A phenylalanine sits out on a glycine-containing loop of this bacterial protein, offering a greasy aromatic face where most of its neighbors are polar. Beside it run two helix stretches, one with an aspartate and a lysine, the other with a methionine set among acids and threonines. The target is a CRM domain-containing protein, from a family best known for binding RNA, and the binder is a nanobody.

Target, CRM domain-containing protein: MPLTPKQKQTLKAQAHALHPIVLIGNNGFTDNVKKEIETGLEAHELIKIRMQQTDRESRKETFKMICDTVHAEAIQLVGKVGILYRESARKNKVKK
Starting nanobody: EVQLVESGGGLVQAGGSLRLSCVASGITVSSHTMAWYRQPPGNERDWVATIIDGGTYYADSVKGRFTVSRDNAKNTLYLQMNSLEPEDTATYYCWDGNNHIWGQGTLVTVSS

Here is the predicted structure of the unmutated complex.
Amino acid sequence: MPLTPKQKQTLKAQAHALHPIVLIGNNGFTDNVKKEIETGLEAHELIKIRMQQTDRESRKETFKMICDTVHAEAIQLVGKVGILYRESARKNKVKK
Amino acid sequence: EVQLVESGGGLVQAGGSLRLSCVASGITVSSHTMAWYRQPPGNERDWVATIIDGGTYYADSVKGRFTVSRDNAKNTLYLQMNSLEPEDTATYYCWDGNNHIWGQGTLVTVSS
Repeated sequence: MPLTPKQKQTLKAQAHALHPIVLIGNNGFTDNVKKEIETGLEAHELIKIRMQQTDRESRKETFKMICDTVHAEAIQLVGKVGILYRESARKNKVKK
Repeated sequence: EVQLVESGGGLVQAGGSLRLSCVASGITVSSHTMAWYRQPPGNERDWVATIIDGGTYYADSVKGRFTVSRDNAKNTLYLQMNSLEPEDTATYYCWDGNNHIWGQGTLVTVSS
């Protein structure tokens, strides 16, 4: 489900206070990293991750692949920090 | 030096099947996160599938029709495409997510 520009702006503001909960190390996007991200998205819907890669283009490509693979919206990538969002049934109980 | 070479593209009628291959050198395919992307004519590159050590993952538009796999002995990544639709027409690229290397692509055209 695509987010509207207004929804993205709201999510960026909400993400400001978050701390990264997943670190993408030099081994990149591994299955263990994927599982950590899935757990975070299911629990919190909006999460922040940190990528250790020094090359900006590599960080952009890795972030895009992560969001694609876990079916998450790419909210923002600033420096080494990526913000991604995926609606979770676990957290979505009040949206009826 | 890492190289990825895609092959297996061609012209196929809607409903048909193709298998794409991506032969890798300079890496061991089974130890890397690998992906297939596609670029429809005049459009941006879209994600198709990812294969990681613990599993395979697919875009909604291809789930159930496409299967990504690998043959470690041949150091080759595959994309089996079934029930092809005209909307699947694109240049298909394999991607090594560990080294950020793309192949040169193989064209798939699905006629209606």

Nothing here was measured: the structures and the verdicts on binding are all computed, and whether any of these designs really binds is unknown. Residues are numbered sequentially along each chain.

The loop phenylalanine is target F29. In the starting model, the binder's T33, in CDR1, hydrogen-bonded to F29's backbone and packed on target M65. From CDR2, I52 covered F29, T30, D31 and K34, while Y57 bonded to D31 and lay on K34 and T69. In CDR3, W95 packed on E61 and M65, and H100 bonded to Q53, E61 and T62. Framework residues Y37 and W47 met the target around D68, T69 and H71.

The first mutant, Y57S, changed a CDR2 residue at the edge of the site: predicted affinity, gain. The tyrosine's bond to target D31 and its packing on K34 disappeared. In their place, S57 bonded to the backbone of T69 and to H71, still packing on T69. A small polar side chain probably suited those polar neighbors, at least in this version of the binder. Y57S became the parent.

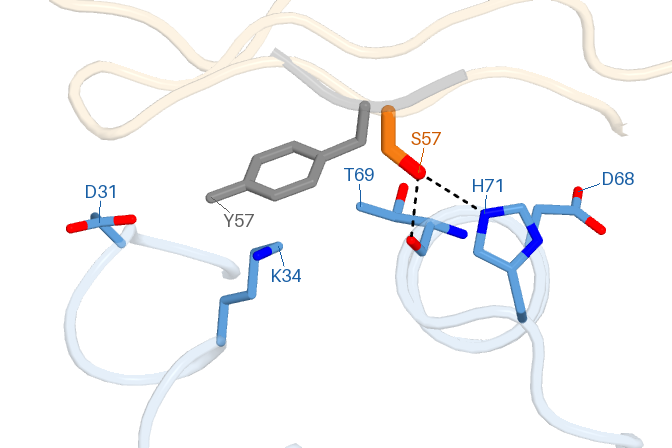
Close-up of Y57S, with the old side chain in gray, the new one in orange and target residues D31, K34, D68, T69 and H71 in blue. Throughout, dashed lines are the polar contacts of just the one model drawn; the text counts only contacts that most of the models share.

It was T33F, in the middle of CDR1, whose consequences came next: predicted binding worsened. The parent's threonine had bonded to F29's backbone and packed on M65, and F33 packed on both side chains instead. Meanwhile binder I52 lost its own packing on F29, and H100 lost its bond to T62. Perhaps two bulky hydrophobic residues were competing for the same phenylalanine. The parent kept T33.

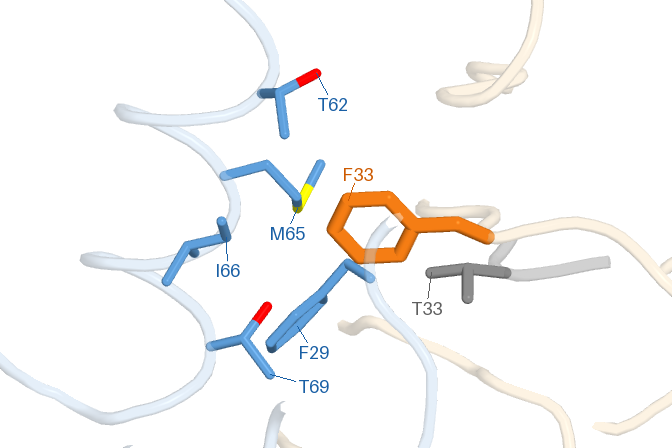
Close-up of T33F, with target residues F29, T62, M65, I66 and T69.

T33F returned with H100N, a CDR3 mutation, and the pair left the binder less sticky toward the target, as modelled. F33 packed on G28, F29 and M65. N100 bonded to S58 and packed on S58 and E61, but the histidine's bonds to Q53, E61 and T62 were gone. Asparagine is polar too, yet it is smaller and may not have reached as many partners. T33F had already lost alone, so the share owed to H100N is unclear. The parent stayed the same.

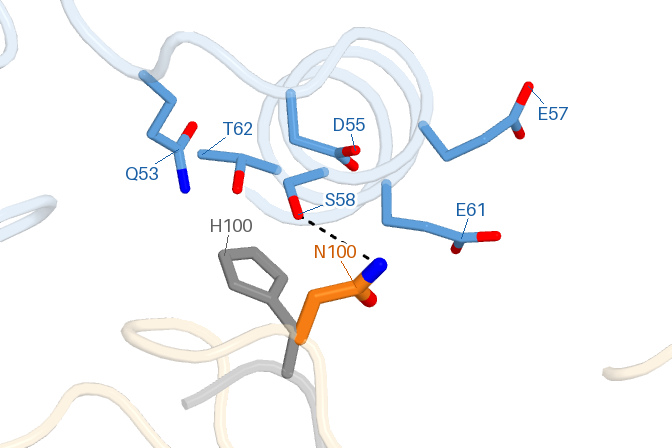
Close-up of H100N from the T33F, H100N mutant, with target residues Q53, D55, E57, S58, E61 and T62.

On the matter of Y58L, N98H and H100L together, predicted binding suffered. Y58, in CDR2, had used its backbone to bond to target H71, and L58 made only a glancing contact there. In CDR3, H98 gained a bond to the backbone of N27, while L100 kept only the packing on S58. Leucine's side chain cannot hydrogen-bond, which probably explains the lost links to Q53, E61 and T62. No single mutation can be blamed, and none was kept.

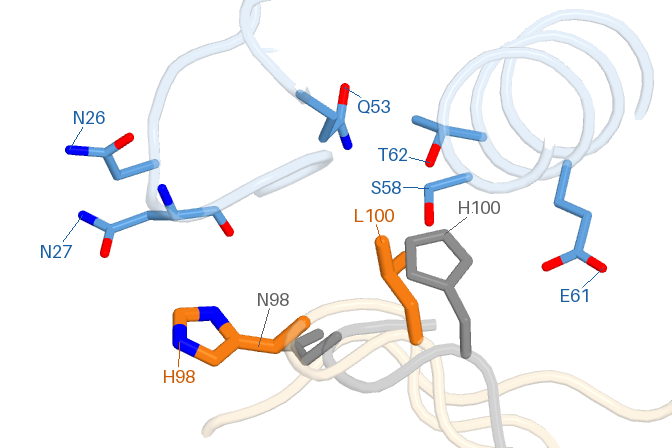
Close-up of N98H and H100L, with target residues N26, N27, Q53, S58, E61 and T62.

Mutant G54D, S57Y, H100N, spanning CDR2 and CDR3: predicted affinity, loss. G54 had only brushed target D31, and D54 made no lasting contact. Y57 packed on K34 and T69 but did not recover the bond to D31 seen in the starting design, and N100 was reduced to packing on E61. Placing an acid near D31 may have added repulsion, though the three mutations cannot be separated. The parent was unchanged.

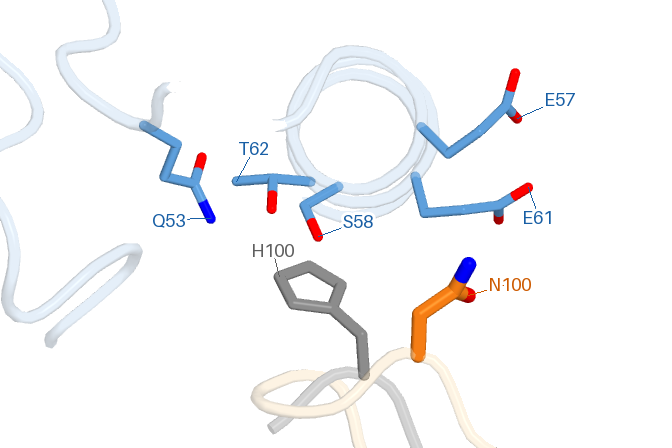
Close-up of H100N from the G54D, S57Y, H100N mutant, with target residues Q53, E57, S58, E61 and T62.

It was S57Y with H100G whose consequences followed: predicted binding worsened by a wide margin. The model could not place this mutant reliably on the target, so it offers no new contacts to read. Glycine has no side chain with which to replace the histidine's bonds to Q53, E61 and T62, a likely part of the problem. Both mutations were dropped.

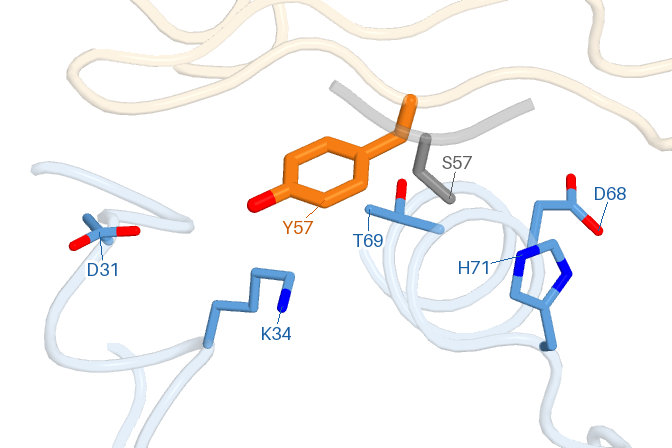
Close-up of S57Y from the S57Y, H100G mutant, with target residues D31, K34, D68, T69 and H71.

T33F came back with I52T, its neighbor across F29, and this pair left the binder stickier toward the target, by prediction. F33 packed on F29 and M65. T52 still touched F29 and D31 and added a bond to D31, though it gave up K34. Y37 gained contacts with M65 and D68, and D53 packed on T30, while H100 lost its bonds to E61 and T62. A smaller, polar residue at 52 may have left F33 more room on F29. I52T was never tried alone, so the gain belongs to the pair, which joined S57 in the new parent.

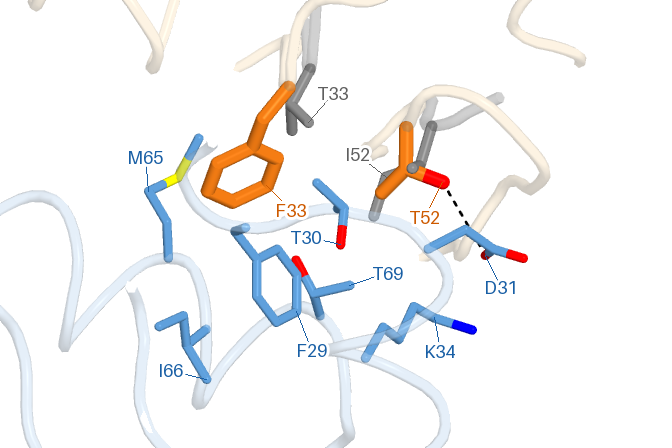
Close-up of T33F and I52T, with target residues F29, T30, D31, K34, M65, I66 and T69.

On the matter of D53Y, Y58L and W95Q, predicted binding suffered badly. In the parent, D53 packed on T30 and bonded to D31's backbone, Y58's backbone bonded to H71, and W95 bonded to E61 while packing on M65. The mutant had no trustworthy placement. Glutamine lacks tryptophan's broad aromatic surface, which would plausibly cost contact with M65, but the other two mutations may share the blame. The parent carried on.

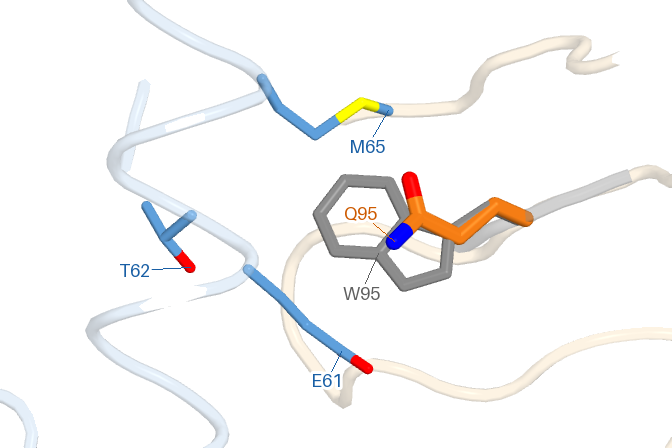
Close-up of W95Q, laid onto the earlier design's pose, with target residues E61, T62 and M65.

Mutant Y58L, now on its own: predicted affinity, loss. The hydrogen bond to H71 faded to a glancing touch, and D53 no longer packed on T30. Because that bond came from residue 58's backbone, losing the tyrosine side chain does not directly explain its disappearance, and the contacts leave the cause open. Y58 remained in the parent.

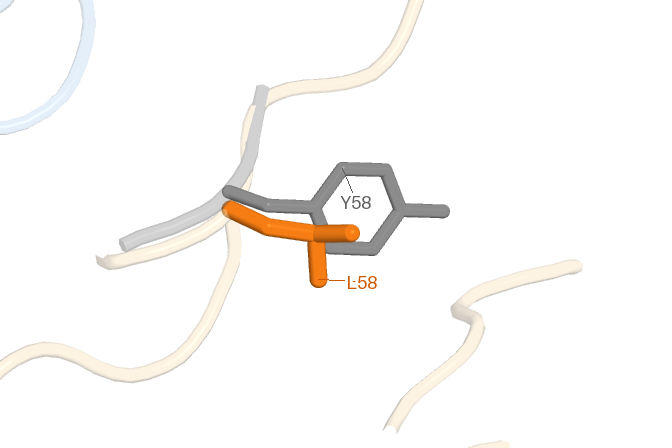
Close-up of Y58L, where no target residue lies close enough to be drawn.

It was the CDR2 trio T50S, D53Y and S57D whose consequences came next: predicted binding worsened drastically. The parent's T50 bonded to and packed on T69, D53 held T30 and D31's backbone, and S57 bonded to T69's backbone and H71. None of this could be followed into the mutant, whose placement was unreliable. D53Y swaps a compact acid for a bulky ring, which may not fit, but its effect was not isolated. The trio was discarded.

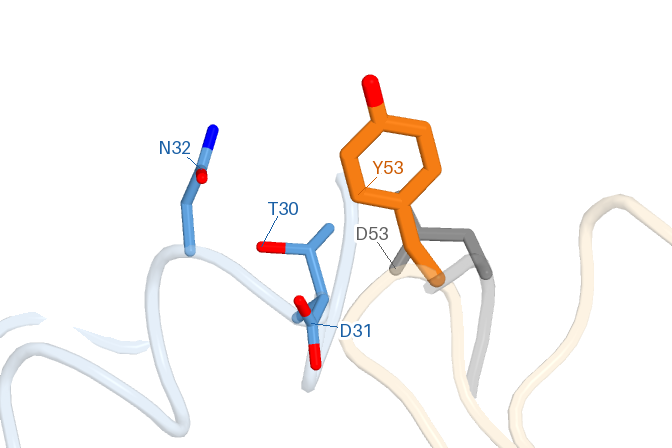
Close-up of D53Y, laid onto the earlier design's pose, with target residues T30, D31 and N32.

V29I, T56A and S57Y together left the binder stickier toward the target, again by prediction. Neither position 29, in CDR1, nor 56, in CDR2, had lasting contact with the target before or after. Y57 bonded to D31 and packed on K34 and T69, as in the starting design. Y58's backbone bond to H71 and H100's bond to Q53 were lost, so neither was indispensable. Tyrosine's larger, partly polar side chain may have bridged D31 and K34 better in this context, but the trio's gain cannot be assigned to it. All three mutations entered the parent.

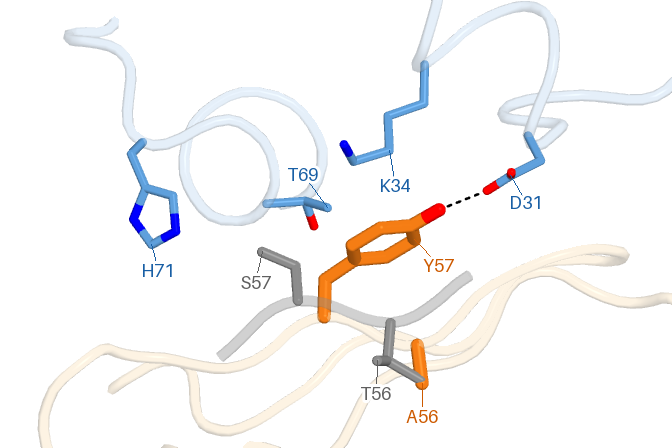
Close-up of T56A and S57Y, with target residues D31, K34, T69 and H71.

On the matter of F33Y, G55A and W95P, predicted binding suffered severely. F33 in this parent packed on G28, F29, T62 and M65, G55 grazed D31, and W95 bonded to E61 and packed on E61 and M65. The mutant could not be confidently docked. Proline offers none of tryptophan's aromatic surface, a plausible source of trouble, though F33Y and G55A changed too. The parent held.

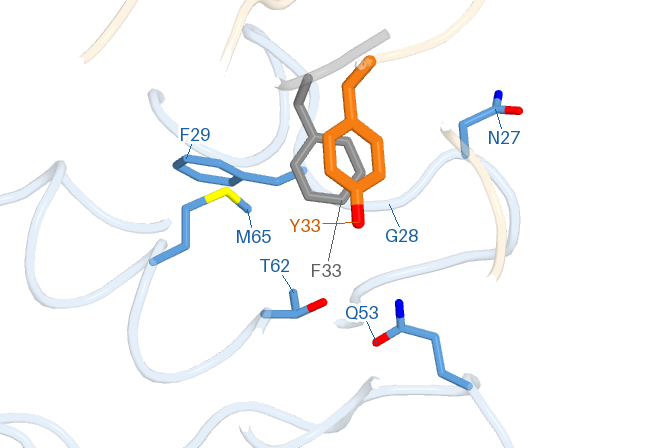
Close-up of F33Y, with target residues N27, G28, F29, Q53, T62 and M65.

Mutant F33V, A35T, both in CDR1: predicted affinity, steep loss. A35 had only grazed M65, while F33 was covering F29 and M65. No dependable pose emerged to show what replaced those contacts. Valine is hydrophobic but smaller and not aromatic, so it probably covers less of F29. A35T could also have contributed. The parent stayed put.

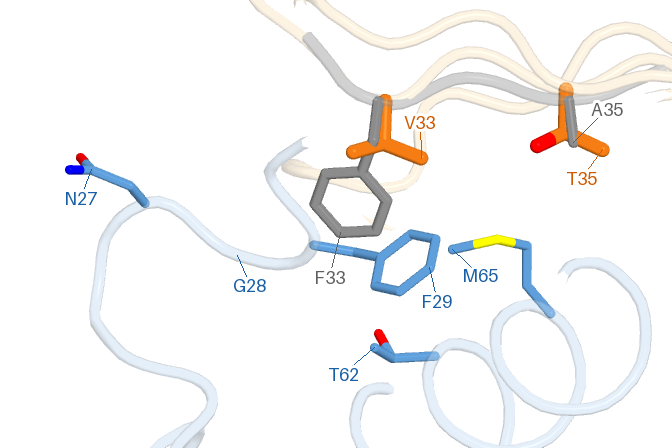
Close-up of F33V and A35T, laid onto the earlier design's pose, with target residues N27, G28, F29, T62 and M65.

It was T52S, D53Y and Y58I whose consequences were modelled next: predicted binding worsened greatly. T52 had packed on F29 and D31 and bonded to D31, D53 had held T30 and D31's backbone, and Y58 had barely met H71. The mutant's position on the target was too uncertain to interpret. Serine retains threonine's hydroxyl, so T52S looks like the mildest change, but the contacts cannot settle which mutation mattered. None was kept.

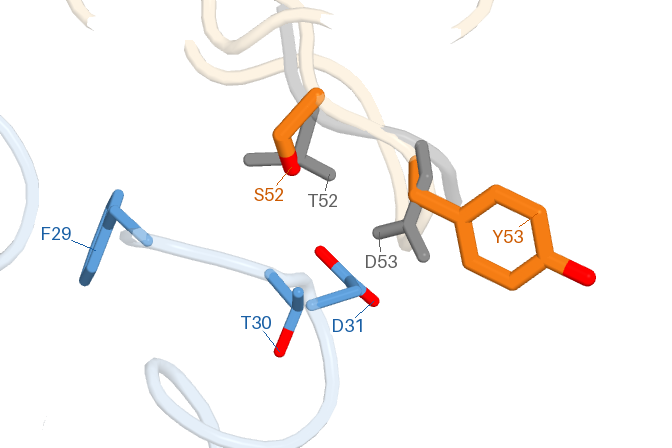
Close-up of T52S and D53Y, laid onto the earlier design's pose, with target residues F29, T30 and D31.

F33Q, G54D and H100N left the binder far less sticky toward the target, as computed. The parent's F33 covered the F29 and M65 patch, G54 brushed D31, and H100 now only packed on S58. Again, the model gave no secure placement. A polar amide is a poor substitute for an aromatic ring against hydrophobic neighbors, which may explain part of the loss. The parent remained.

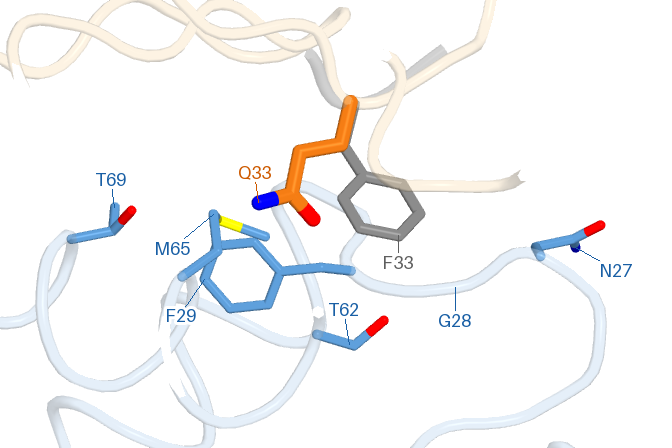
Close-up of F33Q, laid onto the earlier design's pose, with target residues N27, G28, F29, T62, M65 and T69.

On the matter of F33N, G54I and Y57Q, predicted binding suffered heavily. This mutant altered F33 on its hydrophobic patch, G54 beside D31, and Y57, which bonded to D31 and packed on K34 and T69. Its pose was too doubtful to yield contacts. Two aromatic rings were exchanged for smaller polar side chains, probably sacrificing packing, although G54I may have hurt as well. The parent was retained.

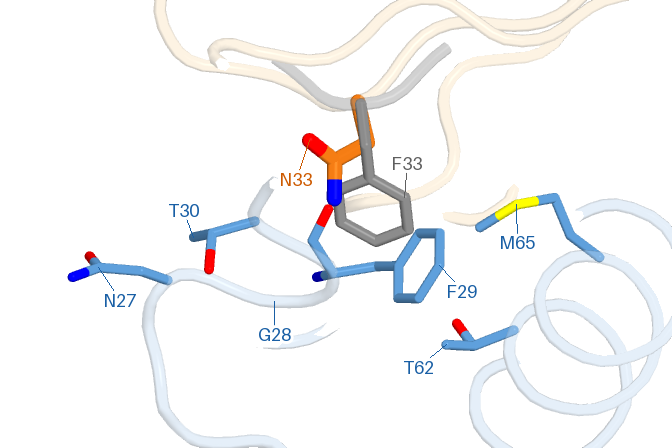
Close-up of F33N, laid onto the earlier design's pose, with target residues N27, G28, F29, T30, T62 and M65.

Mutant T50S, D53Y, Y57R, all in CDR2: predicted affinity, severe loss. T50 had packed on M65 and T69 and bonded to T69, D53 had held T30 and D31's backbone, and Y57 had spanned D31, K34 and T69. No convincing arrangement came out of the modelling. Arginine near K34 risks repulsion between like charges, even with D31 close by, but the three effects are entangled. The parent survived intact.

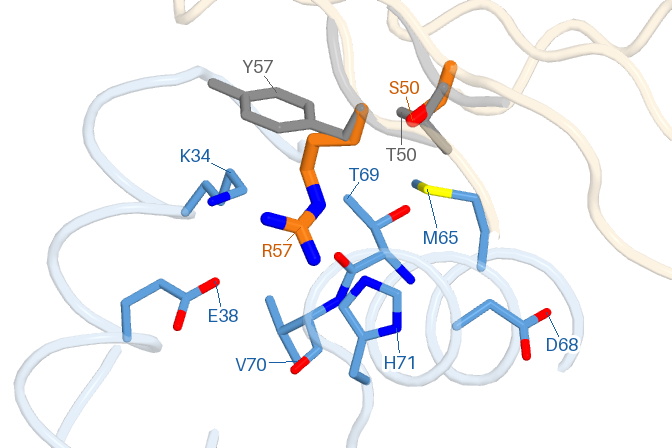
Close-up of T50S and Y57R, laid onto the earlier design's pose, with target residues K34, E38, M65, D68, T69, V70 and H71.

The overall best was therefore the V29I, T56A, S57Y mutant. Relative to the starting design it carries V29I, T33F, I52T and T56A, with Y57 restored. It was predicted to bind far better than the start, through an interface modelled with moderate confidence.

Final nanobody: EVQLVESGGGLVQAGGSLRLSCVASGITISSHFMAWYRQPPGNERDWVATITDGGAYYADSVKGRFTVSRDNAKNTLYLQMNSLEPEDTATYYCWDGNNHIWGQGTLVTVSS

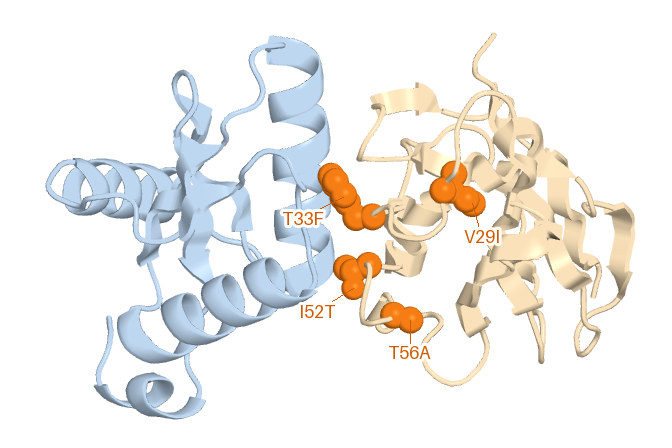
The whole final complex, with the target in pale blue, the binder in pale orange and the side chains that differ from the start as orange spheres.

What does this target want from a binder? The predictions favor an aromatic, hydrophobic residue at binder position 33, over F29 and M65, but only in the right setting: T33F lost alone and gained alongside I52T. Replacing F33 with tyrosine, valine, glutamine or asparagine always coincided with a large predicted loss, though always with other mutations present. At 52, a small polar threonine that touches F29 and bonds to D31 appears to be a good partner for F33.

Tryptophan at 95 is worth keeping against E61 and M65, since neither glutamine nor proline fared well in combination. So is the compact acid at 53, near T30 and D31's backbone, because every mutant carrying D53Y fell far behind. T50, against T69 and M65, is best left alone too, with the caution that T50S was only ever tested beside D53Y. Position 57 depends on context: serine won early, and tyrosine belonged to the final winning combination, reaching D31, K34 and T69. Y58 deserves protection, as Y58L lost even alone, for reasons the contacts do not reveal.

Every replacement of H100 accompanied a loss, yet the best design lacks that residue's original hydrogen bonds, so the histidine is a cautious choice rather than a proven anchor. The changes to avoid are polar side chains in place of the aromatics facing F29 and M65, bulk at 53, and, more tentatively, extra acid at 54 near D31.